Interviewer: A phenylalanine sits midway along a helix at the heart of this site. The target is a DUF1748-domain-containing protein from saccharomyceta, with this sequence: MIGRLAHIGFDLVLISGFLAGVKRATGVQPNLDLIENKDVRNYTGKFLGLGEQVLDSSAAFLGSSQFFTRK

The starting design is a minibinder of 94 residues: SIPELIKALESILDAIEKIIKALKNGNVDEAKKEIRKTIKENADGSEPIQYLVMFLANVEAELDDPDPDIEFIIMRLKIMREILKVTIFQIKNN

Predicted complex (target, then binder):
């Protein structure tokens, strides 16, 4: 579980950097709401739900709560 | 340039499809070979391409684990595949 959360976190950072880089290079900010594949939408929901479950179970881990408390 | 970025994105999208297919078939060595080829081909890429290279480097490292979480890795590759599809579409149609 903790290993999956770390990989999810790294993925989110890299995706965010990629999208920012695309915006700098092209002026386009891709709208991920346009993803139409139901399997990917379902996986994304499970992805975020796993992150929330780990954070709920690990409320003592200060580093990971920063993303959720700021949102 | 934007055309060069699109070409690199399409190449990486094609590579991700090959990597997913290899992993679904149990061919981890084939998947790692395609990852290394893709990283090498894009080592000098623009800023957005560098983030994709880092993503693929992380996937390669996970596949080096003696007991890699293949289904989890496939899920994350599929997410990136769809992000690339939308990104390419919106760049071409801007």
């Amino acid at each position: 579980m903790i290993g999956r959360l770390a990989h999810i976190g790294f993925d989110l950072v890299l995706i965010s950097g990629f999208l920012a880089g695309v915006k700098r290079a092209t002026g386009v900010q891709p709208n991920l709401d346009l993803i139409e594949n139901k399997d990917v939408r379902n996986y994304t929901g499970k992805f975020l739900g796993l992150g929330e479950q780990v954070l709920d179970s690990s409320a003592a881990f200060l580093g990971s709560s920063q993303f959720f408390t700021r949102k | 340039s934007i055309p060069e970025l699109i070409k690199a994105l399409e190449s990486i999208l094609d590579a991700i499809e090959k990597i997913i297919k290899a992993l679904k078939n149990g061919n981890v060595d084939e998947a790692k070979k395609e990852i290394r080829k893709t990283i090498k081909e894009n080592a000098d890429g623009s800023e957005p391409i560098q983030y994709l290279v880092m993503f693929l480097a992380n996937v390669e490292a996970e596949l080096d684990d003696p007991d890699p979480d293949i289904e989890f890795i496939i899920m994350r590759l599929k997410i990136m595949r769809e992000i690339l599809k939308v990104t390419i579409f919106q760049i071409k149609n801007n």

How do the two meet?

Designer: Every structure and outcome here is computed, so each effect on binding is presumably a fair guess, and none is a measurement. That phenylalanine is the target's Phe18, surrounded by side chains from the binder's first, third and fourth helices. The fourth also runs past the target's Leu32, Leu34, Ile35 and Val40. The binder's Glu47, Asp69 and Arg76 form salt bridges with the target's Arg24, Arg4 and Asp11, respectively. Each variant is compared with the best design so far, which I call the template.

Interviewer: What does L84I do, in the fourth helix?

Designer: It is predicted to be tolerated, and the template stays. The binder's Leu84 rests against the target's Phe18, while isoleucine, which branches closer to the backbone, has no lasting contact. Meanwhile the binder's Ile79 reaches the target's Thr44, and its Met80 the target's Ile15, which may compensate.

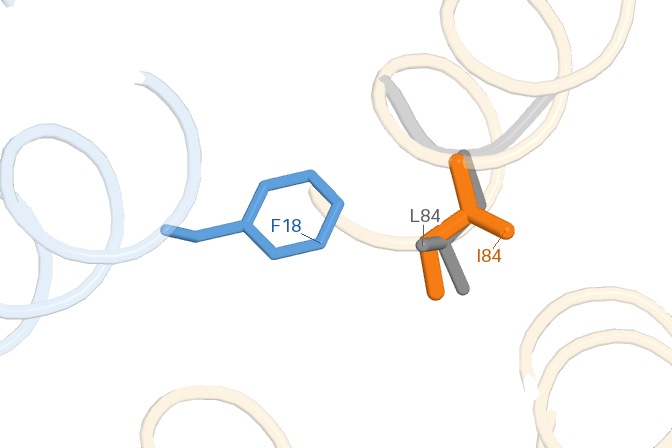
L84I beside the target's Phe18, with the old side chain in gray, the new one in orange and the target's residues in blue. Only one of the repeated predictions is pictured each time, with dashes for its possible hydrogen bonds; the description keeps to bonds found in a majority of the models.

Interviewer: And I12V in the first helix, with P48A in the third?

Designer: The variant ranks about the same, so neither change is kept. Binder position 12 has no steady hold on the target with either residue. Alanine at 48 touches the target's Phe18, Gly21 and Val22 just as proline does, so a methyl group seems enough for this close approach.

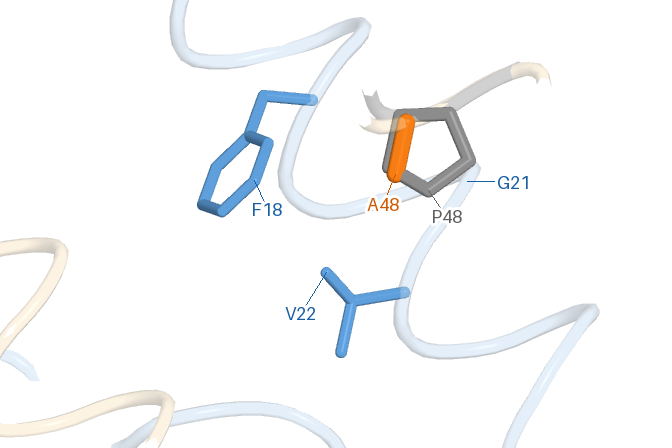
P48A with the target's Phe18, Gly21 and Val22.

Interviewer: How about I16F together with D65E?

Designer: The predicted effect is neutral, and the template stands. Neither binder position, 16 in the first helix or 65 in a loop, engages the target before or after. Contacts with the target's Leu14, Ile15 and Phe47 appear elsewhere without lifting the ranking.

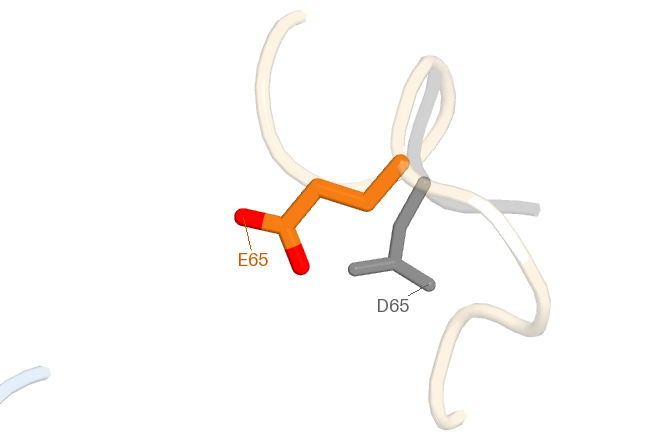
D65E, with no target residue near enough to be drawn.

Interviewer: What happens with L5W, in the first helix?

Designer: It underperforms in silico. The binder's Leu5 only grazes the target's Ala25 and Thr26, whereas tryptophan lies against both and against Val22. But the binder's Ile2, Glu47 and Met75 lose touch with the target's Thr26, Gly21 and Tyr43, respectively, even as its Ile79 gains contacts. The bulky ring may be shifting the fit.

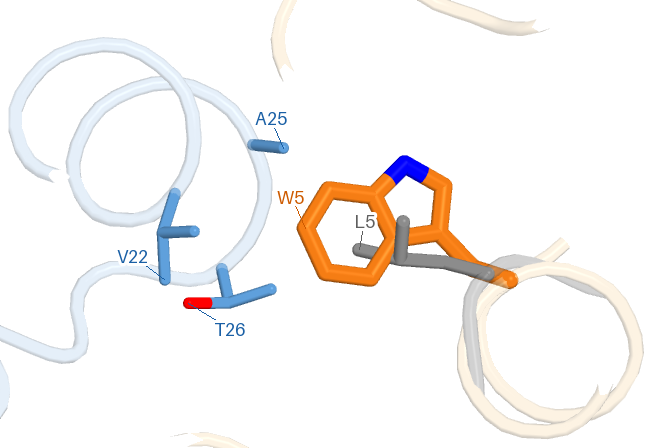
L5W with the target's Val22, Ala25 and Thr26.

Interviewer: Take E60L in the third helix with F72S in the fourth.

Designer: That is a predicted loss. Binder position 60 stays out of the interface either way. The binder's Phe72 spreads its ring across the target's Arg4, His7 and Ile8, while serine merely brushes Arg4. The lost packing is the likelier cause, though the two changes are not separated.

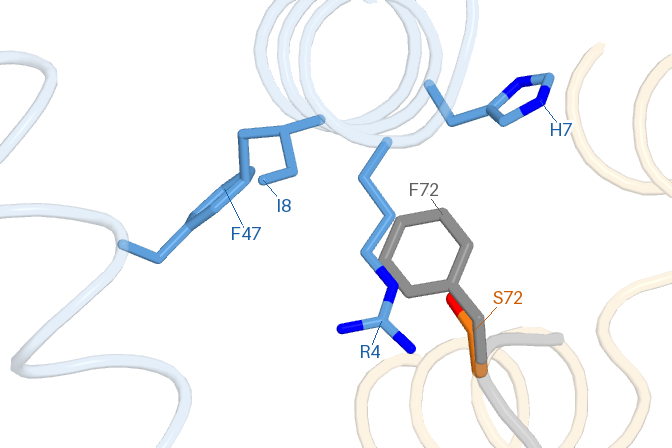
F72S with the target's Arg4, His7, Ile8 and Phe47.

Interviewer: What about I2L and L5Y, both in the first helix?

Designer: The pair ranks worse. Tyrosine at binder position 5 settles against the target's Thr26, but leucine at 2 hardly reaches that residue, where isoleucine sits snugly. The binder's Glu47 and Ile91 also leave the target's Gly21 and Val22, despite gains for its Ile79 and Met80. As with tryptophan, a large ring at 5 may disturb its neighbours, although I2L could contribute.

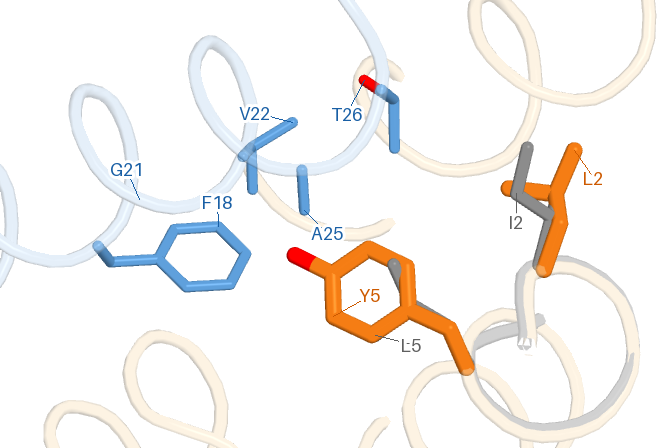
L5Y and I2L with the target's Phe18, Gly21, Val22, Ala25 and Thr26.

Interviewer: How does P48M fare with F72D?

Designer: The predicted effect is negative. Methionine at 48 keeps proline's partners on the target, Phe18, Gly21 and Val22. Aspartate at 72 trades the ring's broad contact for a salt bridge to the target's Arg4, while the binder's Asp69 loses its own bridge there. So one charge pair seems simply to replace another, at the cost of packing. Other contacts shift too, and the methionine may share the blame.

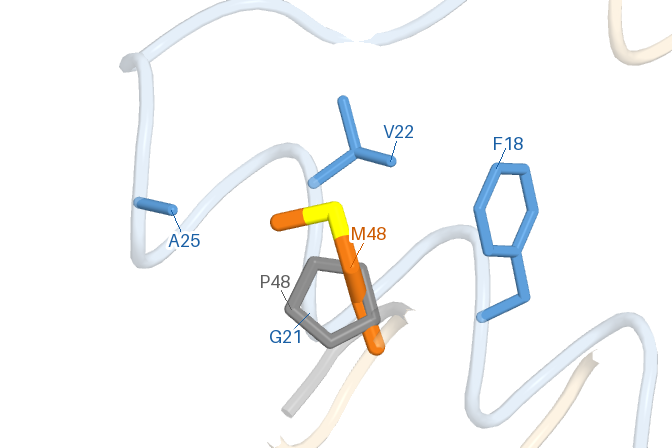
P48M with the target's Phe18, Gly21, Val22 and Ala25.

Interviewer: And E82D with L84G, in the fourth helix?

Designer: They are predicted to be tolerated, but are not carried forward. The binder's Glu82 lies along the target's Ile35, Asn37 and Val40, and the shorter aspartate instead hydrogen-bonds to Asn37. Glycine at 84 gives up the target's Phe18, while the binder's Met80 picks up the target's Ile15. Together with L84I, this suggests that the leucine's contact is dispensable.

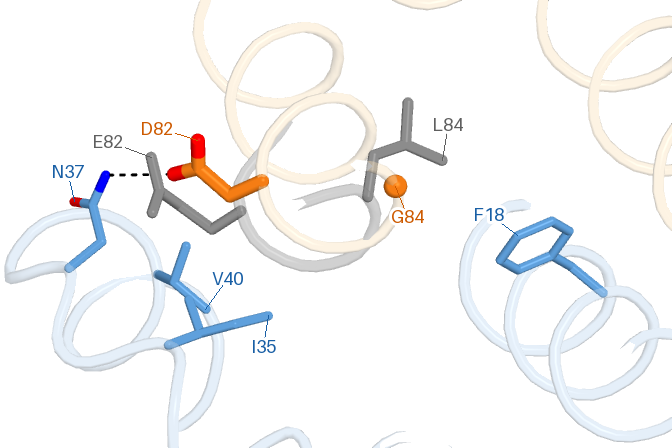
E82D and L84G with the target's Phe18, Ile35, Asn37 and Val40.

Interviewer: What comes of K18R, in the binder's first helix?

Designer: It ranks level with the template, which stays. The positive charge is conserved, and neither side chain makes a persistent contact with the target.

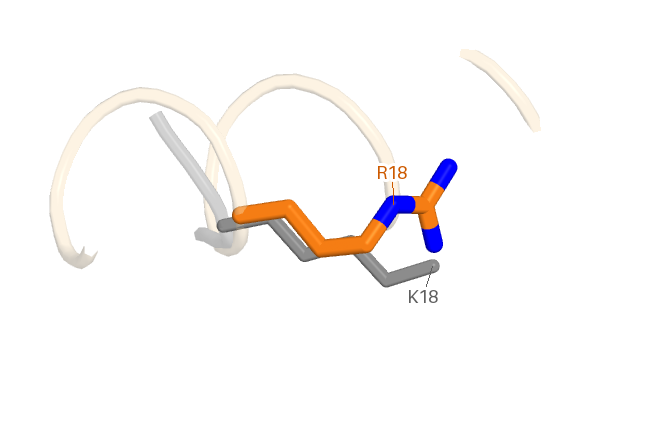
K18R, with no target residue close enough to show.

Interviewer: What about P48A with K78I, in the third and fourth helices?

Designer: This variant outperforms the template in silico and takes its place. Ala48 again preserves the contacts with the target's Phe18, Gly21 and Val22. Lysine at 78 scarcely meets the target's Val40, whereas isoleucine nestles against it, a natural pairing of nonpolar side chains. The binder's Ile79 gains the target's Thr44 and Phe47, and its Met80 gains Ile15, while contacts with the target's Gly21 and Tyr43 lapse elsewhere. Since P48A is neutral alongside I12V, K78I is the likelier contributor, but it never appears alone.

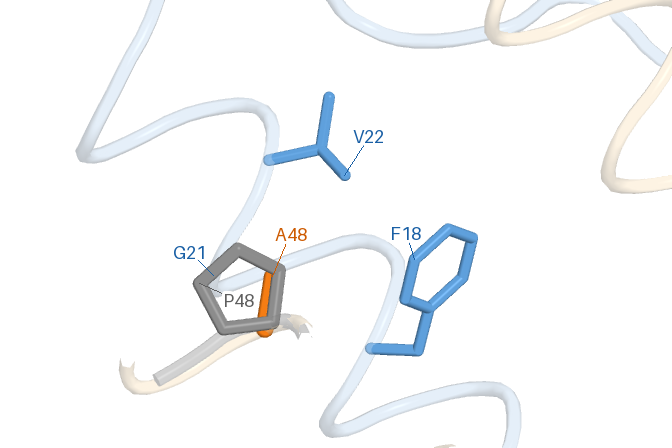
P48A beside the target's Phe18, Gly21 and Val22.

Interviewer: On that template, what does E82D do alone?

Designer: It is predicted to be damaging. Glutamate touches the target's Ile35 and Val40, and aspartate, one methylene shorter, keeps only Val40. The hydrogen bond to the target's Asn37 seen in the neutral variant with L84G is absent, so the cost of shortening may depend on the surroundings.

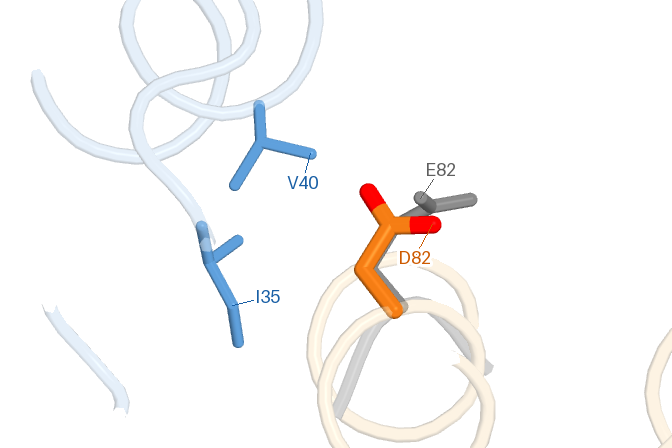
E82D with the target's Ile35 and Val40.

Interviewer: And E47Q in the third helix, combined with F72A?

Designer: That brings a large predicted loss. Glutamine turns the salt bridge with the target's Arg24 into a hydrogen bond. Alanine at 72 abandons the target's His7 and Ile8 and only skims Arg4. Two separate parts of the interface are affected at once, which may explain the size, but I cannot divide it between them.

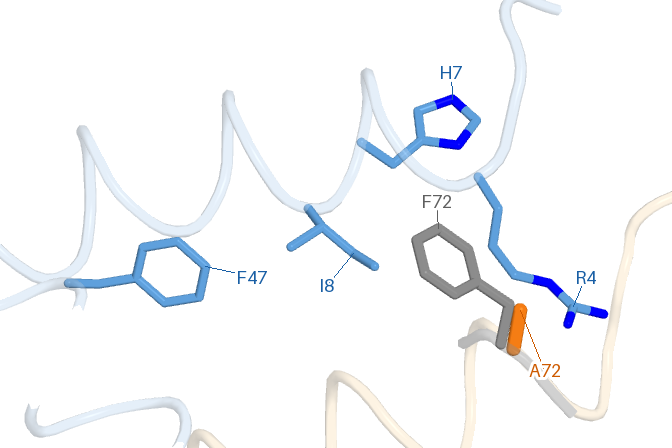
F72A with the target's Arg4, His7, Ile8 and Phe47.

Interviewer: How does E62F do, in the third helix?

Designer: It ranks worse. The binder's Glu62 both leans on the target's His7 and hydrogen-bonds to it. Phenylalanine still touches His7 and also reaches the target's own Ile2, but cannot make that bond. The polar interaction appears to be worth more than the added nonpolar contact.

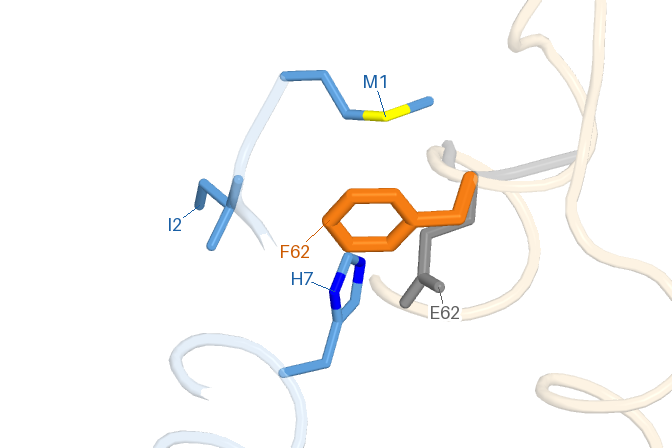
E62F with the target's Met1, Ile2 and His7.

Interviewer: What is the effect of E47W?

Designer: The predicted effect is negative. Tryptophan lies against the target's Arg24, where glutamate forms a salt bridge. Aromatic rings can pair well with arginine, but this one seems to prefer an opposite charge, which also fits the variant containing E47Q.

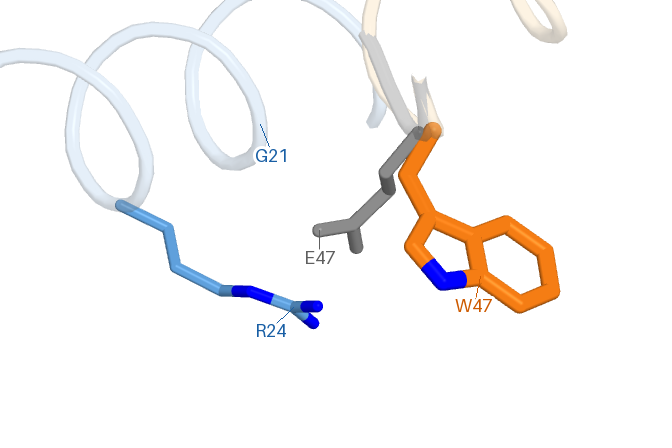
E47W with the target's Gly21 and Arg24.

Interviewer: And D69H, in the loop before the fourth helix?

Designer: It underperforms in silico. Aspartate pairs with the positive charge of the target's Arg4, while histidine, mostly uncharged at neutral pH, makes only glancing contact. The missing salt bridge is the probable reason.

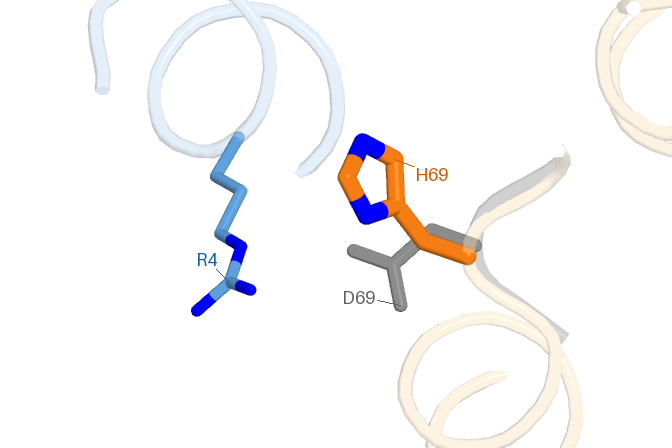
D69H with the target's Arg4.

Interviewer: What about V86A, in the fourth helix?

Designer: It gives a predicted loss. Valine fits against the target's Leu34 and Ile35, and alanine holds neither. The binder's Ile79 also slips off the target's Thr44. This hydrophobic patch apparently needs more than a methyl group to cover it.

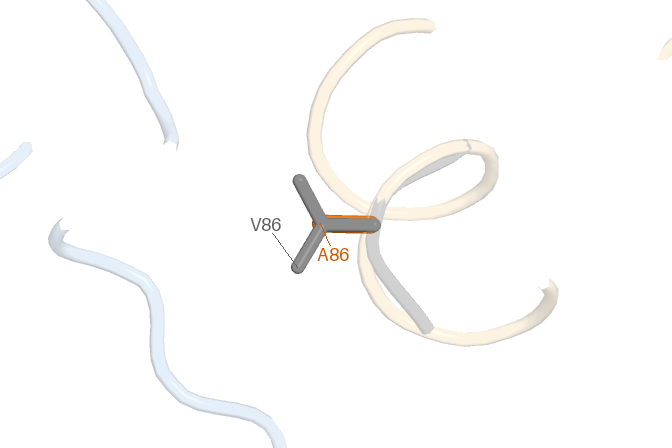
V86A, with the old binder laid onto the new pose and no target residue near enough to be drawn.

Interviewer: And I79M, in the same helix?

Designer: It is predicted to be advantageous and becomes the template. Isoleucine contacts the target's Thr44 and Phe47, and methionine keeps both and adds Tyr43. Its longer, flexible chain probably follows this aromatic surface better. Nearby, the binder's Phe72 gains the target's Phe47, and its Met75 moves from Phe47 to Tyr43.

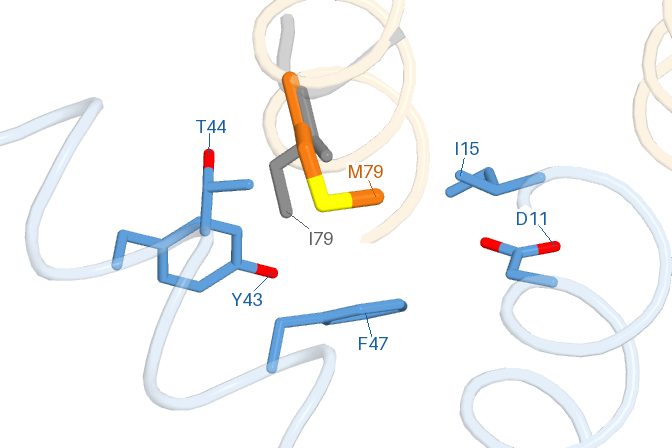
I79M with the target's Asp11, Ile15, Tyr43, Thr44 and Phe47.

Interviewer: Which design is the best overall?

Designer: The one carrying P48A, K78I and I79M. It ranks far better than the start, and its predicted interface is confident. Its sequence is: SIPELIKALESILDAIEKIIKALKNGNVDEAKKEIRKTIKENADGSEAIQYLVMFLANVEAELDDPDPDIEFIIMRLIMMREILKVTIFQIKNN

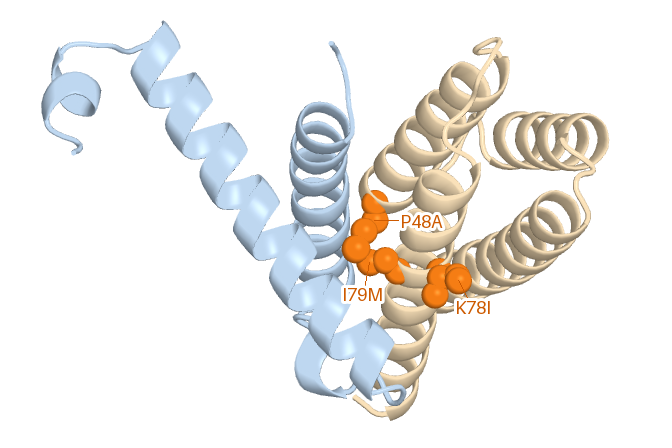
The whole final complex, with the target in pale blue, the binder in pale orange and the side chains that differ from the start as orange spheres.

Interviewer: So what does this target want from a binder?

Designer: The predictions favor broad nonpolar coverage from the fourth helix: methionine at 79 for the target's Tyr43, Thr44 and Phe47, valine at 86 for Leu34 and Ile35, and probably isoleucine at 78 for Val40. They also favor phenylalanine at 72, since every variant lacking it ranks worse, although each carries a second change. The binder's Leu9, Tyr51, Leu52, Ile83 and Thr87 enclose the target's Phe18, and its Arg76 pairs with the target's Asp11, but no variant probes them. At binder position 48 alanine suffices, and 84 is permissive.

Around that core, the predictions favor matched polar partners: acids at binder positions 47 and 69 for the target's Arg24 and Arg4, and a hydrogen-bonding glutamate at 62 for its His7. They argue against swapping those for rings, putting a large aromatic at binder position 5, trimming Val86, or shortening Glu82 once Ala48 and Ile78 are in place.